Q: What is the starting design, and how does it sit on its target?

A: It is a nanobody against a KTSC domain-containing protein from Bacillales. All structures and binding effects here are computed rather than measured, and could be wrong.

Target: MRSFFRQFLPRQNQPQEITYKELDSKLIKAARYDLATSHLYIRFHDGRELVYCRVTPYAYNAFLNADSFSDHFHSFISQRYLNYQVM

Starting binder: QVQLVESGGGLVQSGDSLRLSCTASGRDSGFDFMGWYRQAPGKRRELVADIDSDGKPIYADSVKGRFTISRDNTKDTVYLQMNSLKPEDTAVYYCNANDLVENESYWGKGTQVTVSS

In silico complex, binder last:
């Protein structure tokens, strides 16, 4: 798993890297995934940002590769994971 | 910069086998996932098989038992062995590679697989 090689490397020159991927979706503006915590962050076009907890790397990989991000989100993510709004 | 190059597609008859390969180049770190998707005319792109960096595979139900994915991390190469091919497997097959930490997704140009009855 790629996270094995990254989890143990020092990141002293990168104190916070937030790498959001903009998505082609009317609902979802951008997403970010934190392998260390298995947290999936979703920014919506309406300005909200939610974090979804315990989303496995496999589940995120499927989402990242979805043909329709909105359809995939509704079917497999929105109701399946503990989540809360981030400021 | 990053390029994924597929090979091994072609025209075969029902029941035949094909082996696809895809090599990634243009970066110095590997990928969390490499895999194969396919798209038939008039249909949505669908997952065929994915494999993580530890070699753990997942398959679409329609190909389980017939297709085998494998990966050589030292060459950044993913393979798809396709046995017992059916006309329904006819599609363009796309190689995919994802880096989940850098949030990067790459796709090949695709290779045509055509299975005649």
């Amino acid at each position: 798993m790629r996270s094995f090689f990254r989890q143990f490397l020092p990141r002293q020159n990168q104190p916070q890297e937030i790498t959001y991927k903009e998505l082609d979706s009317k609902l979802i503006k951008a997403a970010r995934y934190d392998l260390a915590t298995s947290h999936l962050y979703i920014r919506f076009h309406d300005g909200r940002e939610l974090v979804y907890c315990r989303v496995t790397p496999y589940a995120y990989n499927a989402f990242l590769n979805a043909d329709s991000f909105s359809d995939h989100f509704h079917s497999f993510i929105s109701q399946r994971y503990l989540n809360y709004q981030v400021m | 910069q990053v390029q994924l190059v597929e090979s091994g597609g072609g025209l075969v008859q029902s029941g035949d086998s094909l082996r696809l390969s895809c090599t990634a180049s243009g970066r110095d770190s590997g990928f969390d996932f490499m895999g194969w998707y396919r798209q038939a005319p008039g249909k949505r792109r669908e997952l065929v098989a994915d494999i993580d960096s530890d070699g753990k595979p997942i398959y679409a139900d329609s190909v389980k038992g017939r297709f085998t994915i494998s990966r050589d991390n030292t060459k950044d190469t993913v393979y798809l062995q396709m046995n017992s091919l059916k006309p329904e497997d006819t599609a363009v097959y796309y190689c995919n590679a994802n880096d989940l930490v850098e949030n990067e997704s790459y796709w090949g140009k695709g290779t045509q697989v055509t299975v005649s009855s």

Numbering is sequential along each chain, without an antibody scheme. The binder covers a helical stretch of the target. Its Phe33, Asp52 and Ile58 gather around target Tyr58, while its Tyr37, Asp50, Asn96 and Asn98 hydrogen-bond to target Asn61 or Asn65. CDR3 reaches across to a neighbouring strand, and framework Arg44 pairs with target Asp67.

Q: How does the first step, F33V+I58Y, affect the bound state?

A: It is predicted to be greatly destabilised, with no reliable pose. The binder's Phe33, in CDR1, rests against target Pro57, Tyr58 and Asn61, and its Ile58, in CDR2, also meets Tyr58. Shrinking one and enlarging the other may spoil their shared fit.

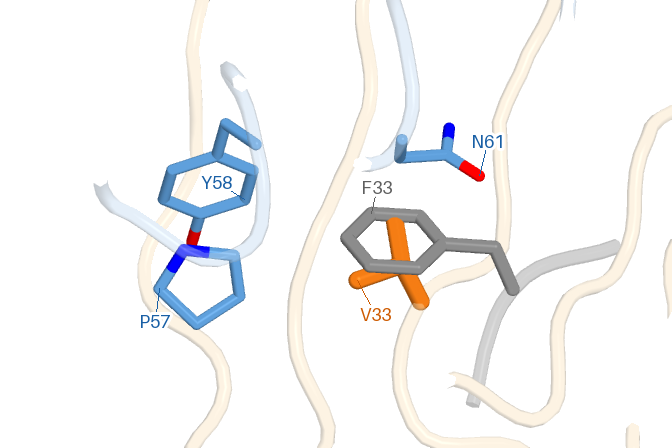
F33V beside target Pro57, Tyr58 and Asn61, with the old side chain gray, the new one orange and target residues blue. Here and below, any dashes link polar atoms that lie close in one sampled model; the description keeps to bonds found in a majority of the models.

Q: Does F33G+D54F+V101Q weaken or strengthen the grip?

A: It weakens the predicted grip sharply, leaving no dependable placement. Binder Asp54 has no lasting contact and Val101 only grazes target Leu35, so losing the Phe33 ring is the likeliest cause, though it is not isolated.

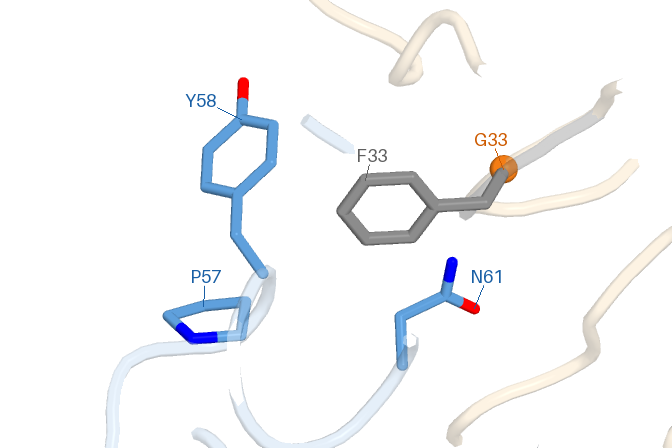
F33G overlaid on the baseline pose, near target Pro57, Tyr58 and Asn61.

Q: Does S105P reduce the binder's hold?

A: Yes, the modelled hold falls steeply and the pose becomes uncertain. Ser105, in CDR3, merely brushes target Lys21 and Asn65. Proline restricts the backbone and removes its amide hydrogen, which could distort the loop.

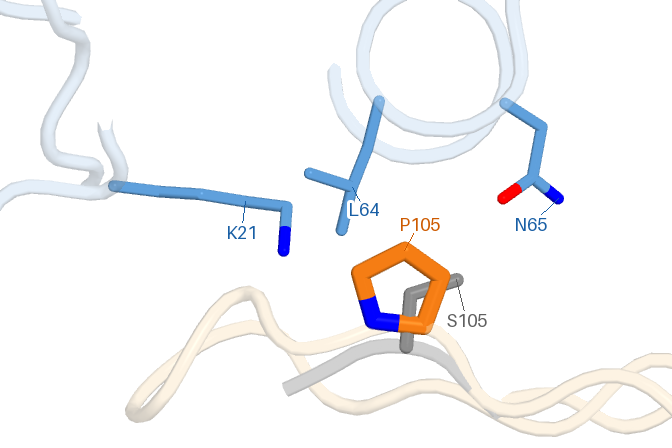
S105P overlaid on the baseline pose, near target Lys21, Leu64 and Asn65.

Q: True or false: G30P+S105W would outperform the baseline.

A: False, it is predicted to do far worse, without a settled pose. Binder Gly30 has no steady contact, but proline could constrain CDR1. Tryptophan at 105 could also crowd the target near Asn65.

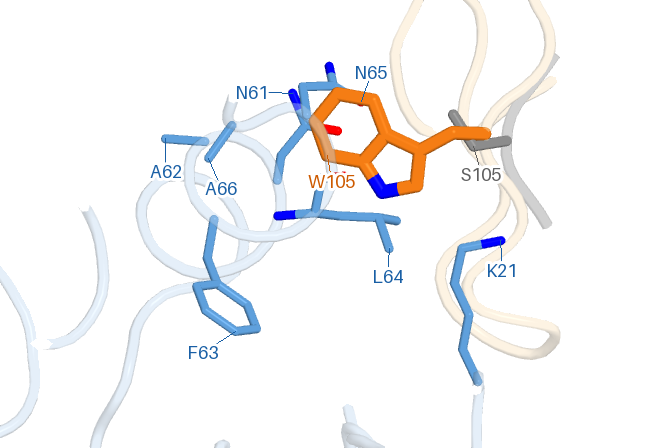
S105W overlaid on the baseline pose, beside target Lys21 and the stretch from Asn61 to Ala66.

Q: Would D52E+N98S+S105P strengthen the grip?

A: No, predicted binding is much weaker, with no credible arrangement. Binder Asp52 hydrogen-bonds to target Tyr58, while binder Asn98 bonds to Asn61 and Asn65. Changing their reach could break those bonds, but S105P is already damaging alone, so their effects remain unknown.

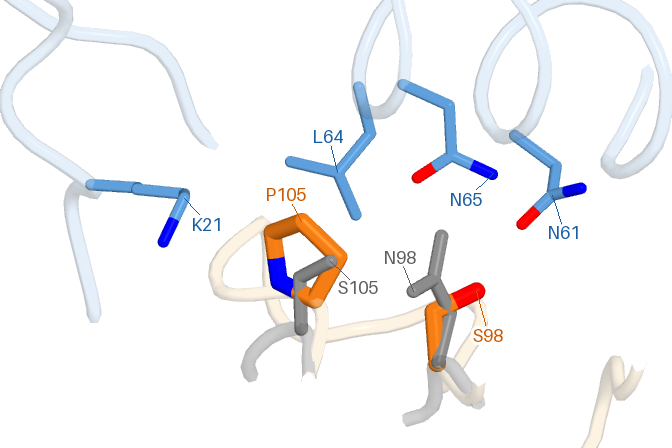
N98S+S105P overlaid on the baseline pose, near target Lys21, Asn61, Leu64 and Asn65.

Q: What does D99T+L100F do to the bound state?

A: It strongly destabilises the modelled complex, which has no clear pose. In CDR3, Asp99 lacks a steady partner, but Leu100 nestles among target Tyr33, Pro57, Tyr60 and Asn61. A rigid ring may fit that hollow poorly, though either mutation could be responsible.

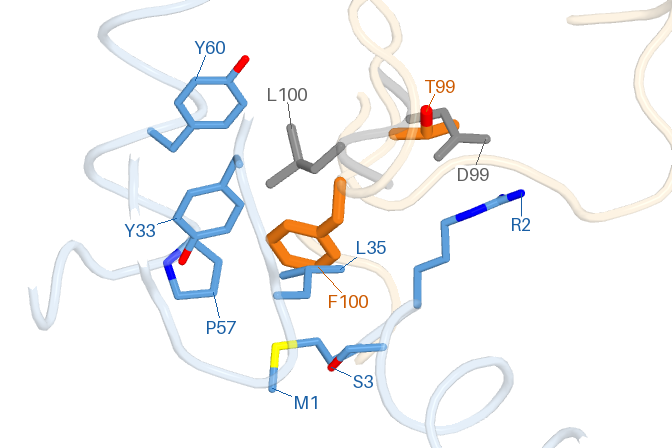
D99T+L100F overlaid on the baseline pose, with target residues including Tyr33, Leu35, Pro57 and Tyr60.

Q: Is the grip weaker or stronger with F33V alone?

A: Far weaker in the prediction, with no reliable placement, so this mutation is damaging even without I58Y. Valine is hydrophobic but probably too short to cover target Pro57, Tyr58 and Asn61 as the ring does.

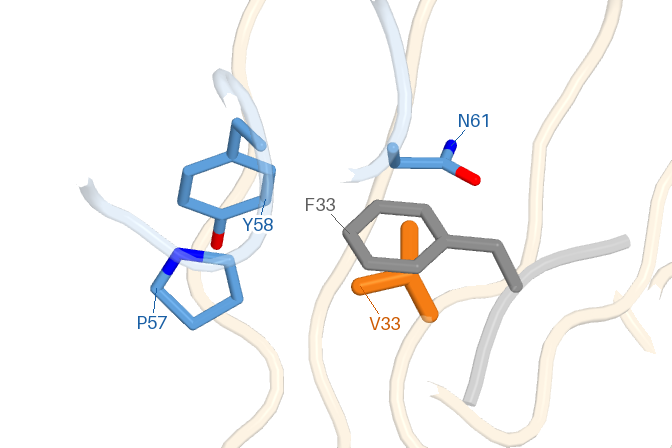
F33V beside target Pro57, Tyr58 and Asn61.

Q: Does F33Q loosen the hold?

A: Yes, the computed hold drops heavily, and no convincing pose emerges. Glutamine reaches further than valine, but it is flexible and polar. Target Pro57 and Tyr58 seem to prefer a broad nonpolar face.

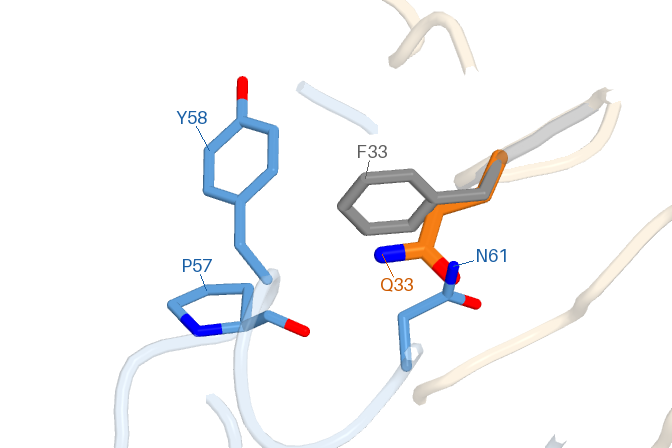
F33Q overlaid on the baseline pose, near target Pro57, Tyr58 and Asn61.

Q: True or false: F33I+I58F+V101F would beat the baseline.

A: False, it is expected to fall far behind, with its placement unresolved. The new rings at binder positions 58 and 101 do not make up for removing the one at 33, and may add crowding of their own.

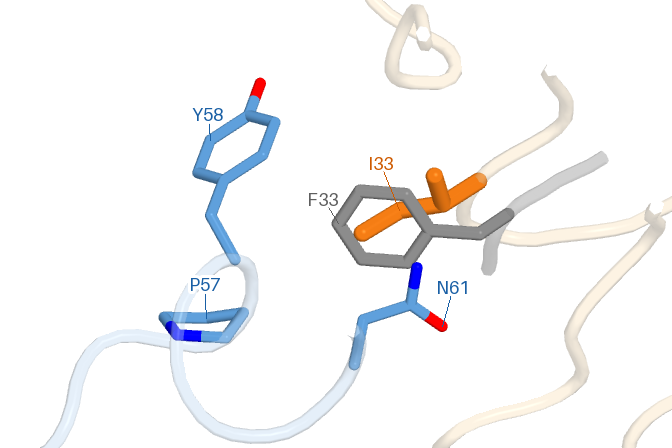
F33I beside target Pro57, Tyr58 and Asn61.

Q: Would N98M tighten the grip?

A: No, the predicted grip is much poorer and the pose indeterminate. The binder's Asn98 bridges target Asn61 and Asn65 while touching Leu64. Methionine might suit the leucine, but cannot replace the amide's hydrogen bonds, which probably matter more.

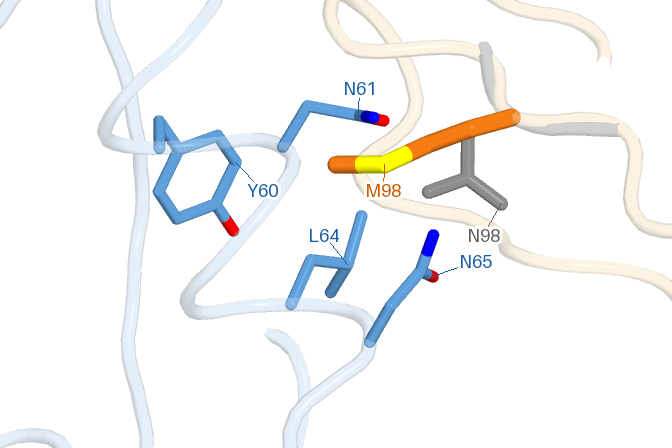
N98M overlaid on the baseline pose, near target Tyr60, Asn61, Leu64 and Asn65.

Q: How does S53Y affect the bound state?

A: It is predicted to be stabilised, and this variant becomes the baseline. Neither serine nor tyrosine at this CDR2 position keeps steady contact with the target, so the contacts do not explain the gain.

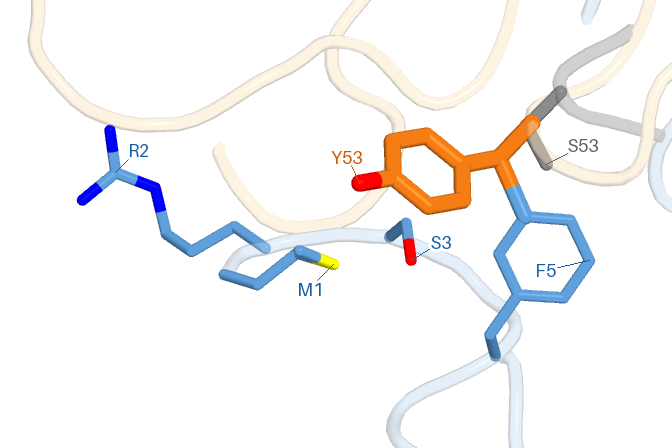
S53Y with target Met1, Arg2, Ser3 and Phe5.

Q: Does G30I+D52T weaken or strengthen the grip?

A: It strengthens the predicted grip, and both mutations join S53Y in the baseline. Binder Ile30 now lies against target Arg2 and Arg6, and its backbone hydrogen-bonds to Arg6. Binder Thr52 still packs against Tyr58, without aspartate's hydrogen bond. As the pose shifts, binder Asp99 gains a salt bridge to Arg6, and Leu100 leaves target Asn61. Engaging the target's N-terminal segment may help, but neither mutation earns sole credit.

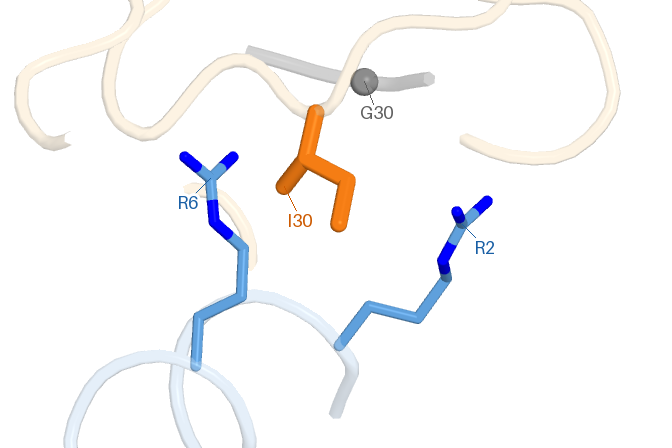
G30I beside target Arg2 and Arg6.

Q: Does F33W+N96T+L100V reduce the hold?

A: Yes, severely in the model, with no trustworthy pose. Tryptophan may be too big at binder position 33, threonine may miss Asn96's hydrogen bond to target Asn65, and valine may underfill Leu100's place by target Tyr33, Pro57 and Tyr60. These effects cannot be separated.

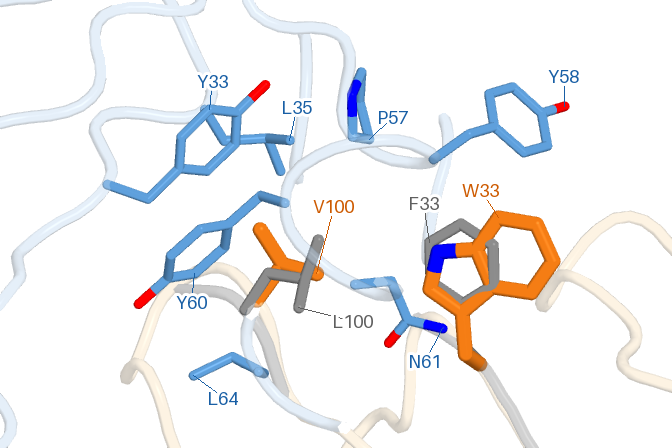
F33W+L100V overlaid on the baseline pose, with target residues including Tyr33, Pro57, Tyr58 and Tyr60.

Q: True or false: N96L+L100F would bind better than the baseline.

A: False, its predicted binding is far worse, with no definite placement. Leucine resembles binder Asn96 in size but cannot hydrogen-bond to target Asn65 through its side chain. Phenylalanine at 100 again accompanies a loss, though again with another mutation.

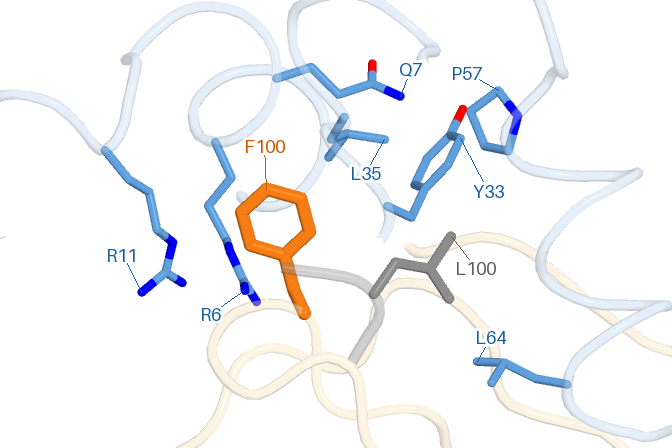
L100F overlaid on the baseline pose, with target residues including Tyr33, Leu35, Pro57 and Leu64.

Q: Would D32H strengthen the grip?

A: No, it weakens the modelled grip. Asp32, in CDR1, only skims target Leu35, and histidine adds just a glancing touch on Phe4. The pose moves and binder Asp99 loses its salt bridge to target Arg6, plausibly costing more than histidine supplies.

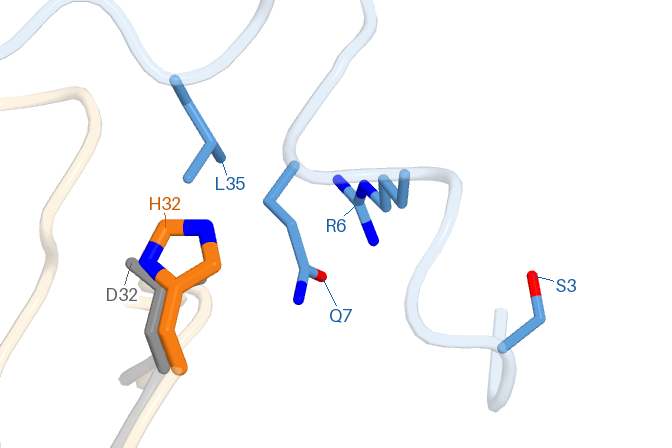
D32H near target Ser3, Arg6, Gln7 and Leu35.

Q: What is the impact of D32H+N103Q+S105A on the bound state?

A: It is predicted to be stabilised, and all three mutations enter the baseline. Binder Asn103 hydrogen-bonds to target Tyr60 and the backbone of Thr19 and Ala31. The longer Gln103 instead bonds to the backbone of Thr19 and Tyr33, and lies along Lys21 and Arg32. In the shifted pose, binder His32 packs against target Leu35, Ala105 and Asn98 meet Leu64, and Glu104 forms a salt bridge with Lys21.

Binder Ile30 and Asp99 give up their packing and salt bridge with target Arg6, and Arg44 parts from Asp67. Since D32H alone is unfavourable, the gain seems to depend on one or both CDR3 mutations.

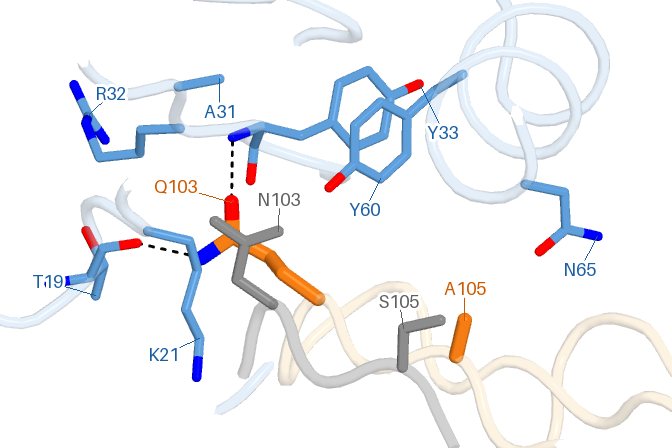
N103Q+S105A with target residues including Thr19, Lys21, Arg32, Tyr33 and Asn65.

Q: Is the grip weaker or stronger with D50N+L100T?

A: Much weaker by prediction, with no secure pose. Asp50, in CDR2, hydrogen-bonds to target Asn61, and a neutral amide may be a poorer partner. Threonine is also shorter and more polar than Leu100, which now rests on target Pro57 and Tyr60. Either change could be costly.

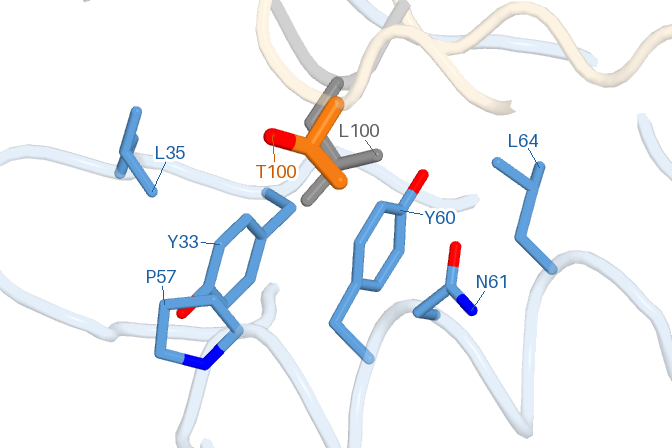
L100T overlaid on the baseline pose, with target residues including Tyr33, Pro57, Tyr60 and Asn61.

Q: Does A105I reduce the hold?

A: Yes, the computed hold is greatly reduced. Isoleucine keeps alanine's contact with target Leu64 and adds Lys21, but its neighbours suffer. Binder Asn98 leaves Leu64, Glu104 loses its salt bridge to Lys21, and Gln103 trades its bond to the Tyr33 backbone for one to Tyr60. The extra bulk appears to unsettle CDR3.

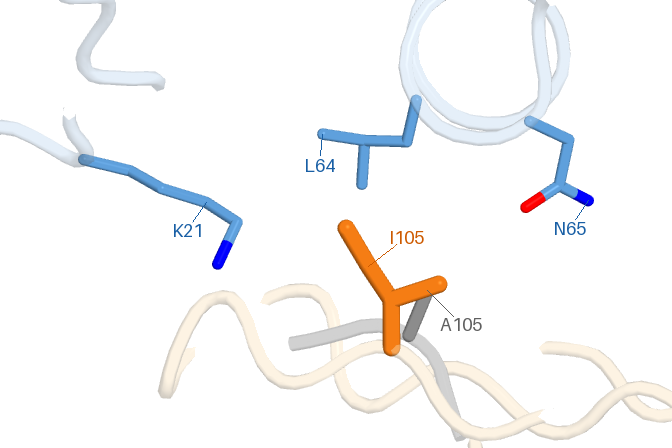
A105I beside target Lys21, Leu64 and Asn65.

Q: Which design comes out best overall?

A: The one carrying G30I+D32H+D52T+S53Y+N103Q+S105A. It is predicted to bind far better than the start, with a confidently modelled interface.

Final binder: QVQLVESGGGLVQSGDSLRLSCTASGRDSIFHFMGWYRQAPGKRRELVADITYDGKPIYADSVKGRFTISRDNTKDTVYLQMNSLKPEDTAVYYCNANDLVEQEAYWGKGTQVTVSS

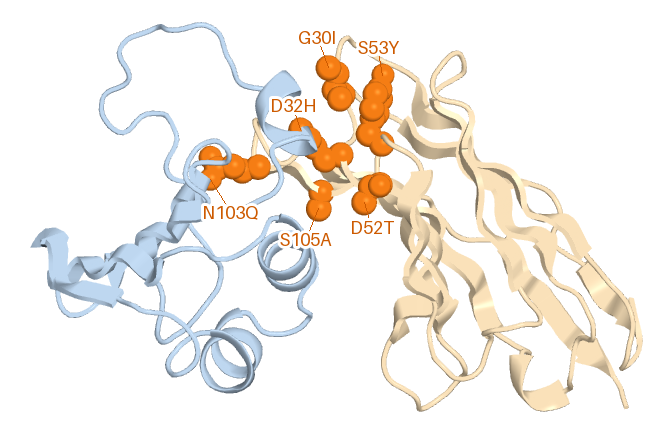
The whole final complex, with the target pale blue, the binder pale orange and side chains that differ from the start as orange spheres.

Q: What does this target want from a binder?

A: The predictions favour phenylalanine at binder position 33 against target Pro57, Tyr58 and Asn61, with Thr52 and Ile58 alongside. They also favour keeping polar partners for target Asn61 and Asn65: Asn98 most clearly, together with Tyr37, Asp50 and Asn96. Binder Leu100 seems to suit Pro57 and Tyr60, although it is never changed alone.

Around that core, the favoured combination has Gln103 bonding to the target's backbone, a small Ala105 against Leu64 and His32 against Leu35. Binder Glu104 and Arg45 complement the charges of target Lys21 and Asp67. Binder Tyr53 helps for unclear reasons, while Ile30 stays without its earlier packing on Arg6.

The predictions argue against smaller or polar residues at 33, a hydrophobic replacement at 98, proline or bulk at 105, and His32 without the accompanying CDR3 changes.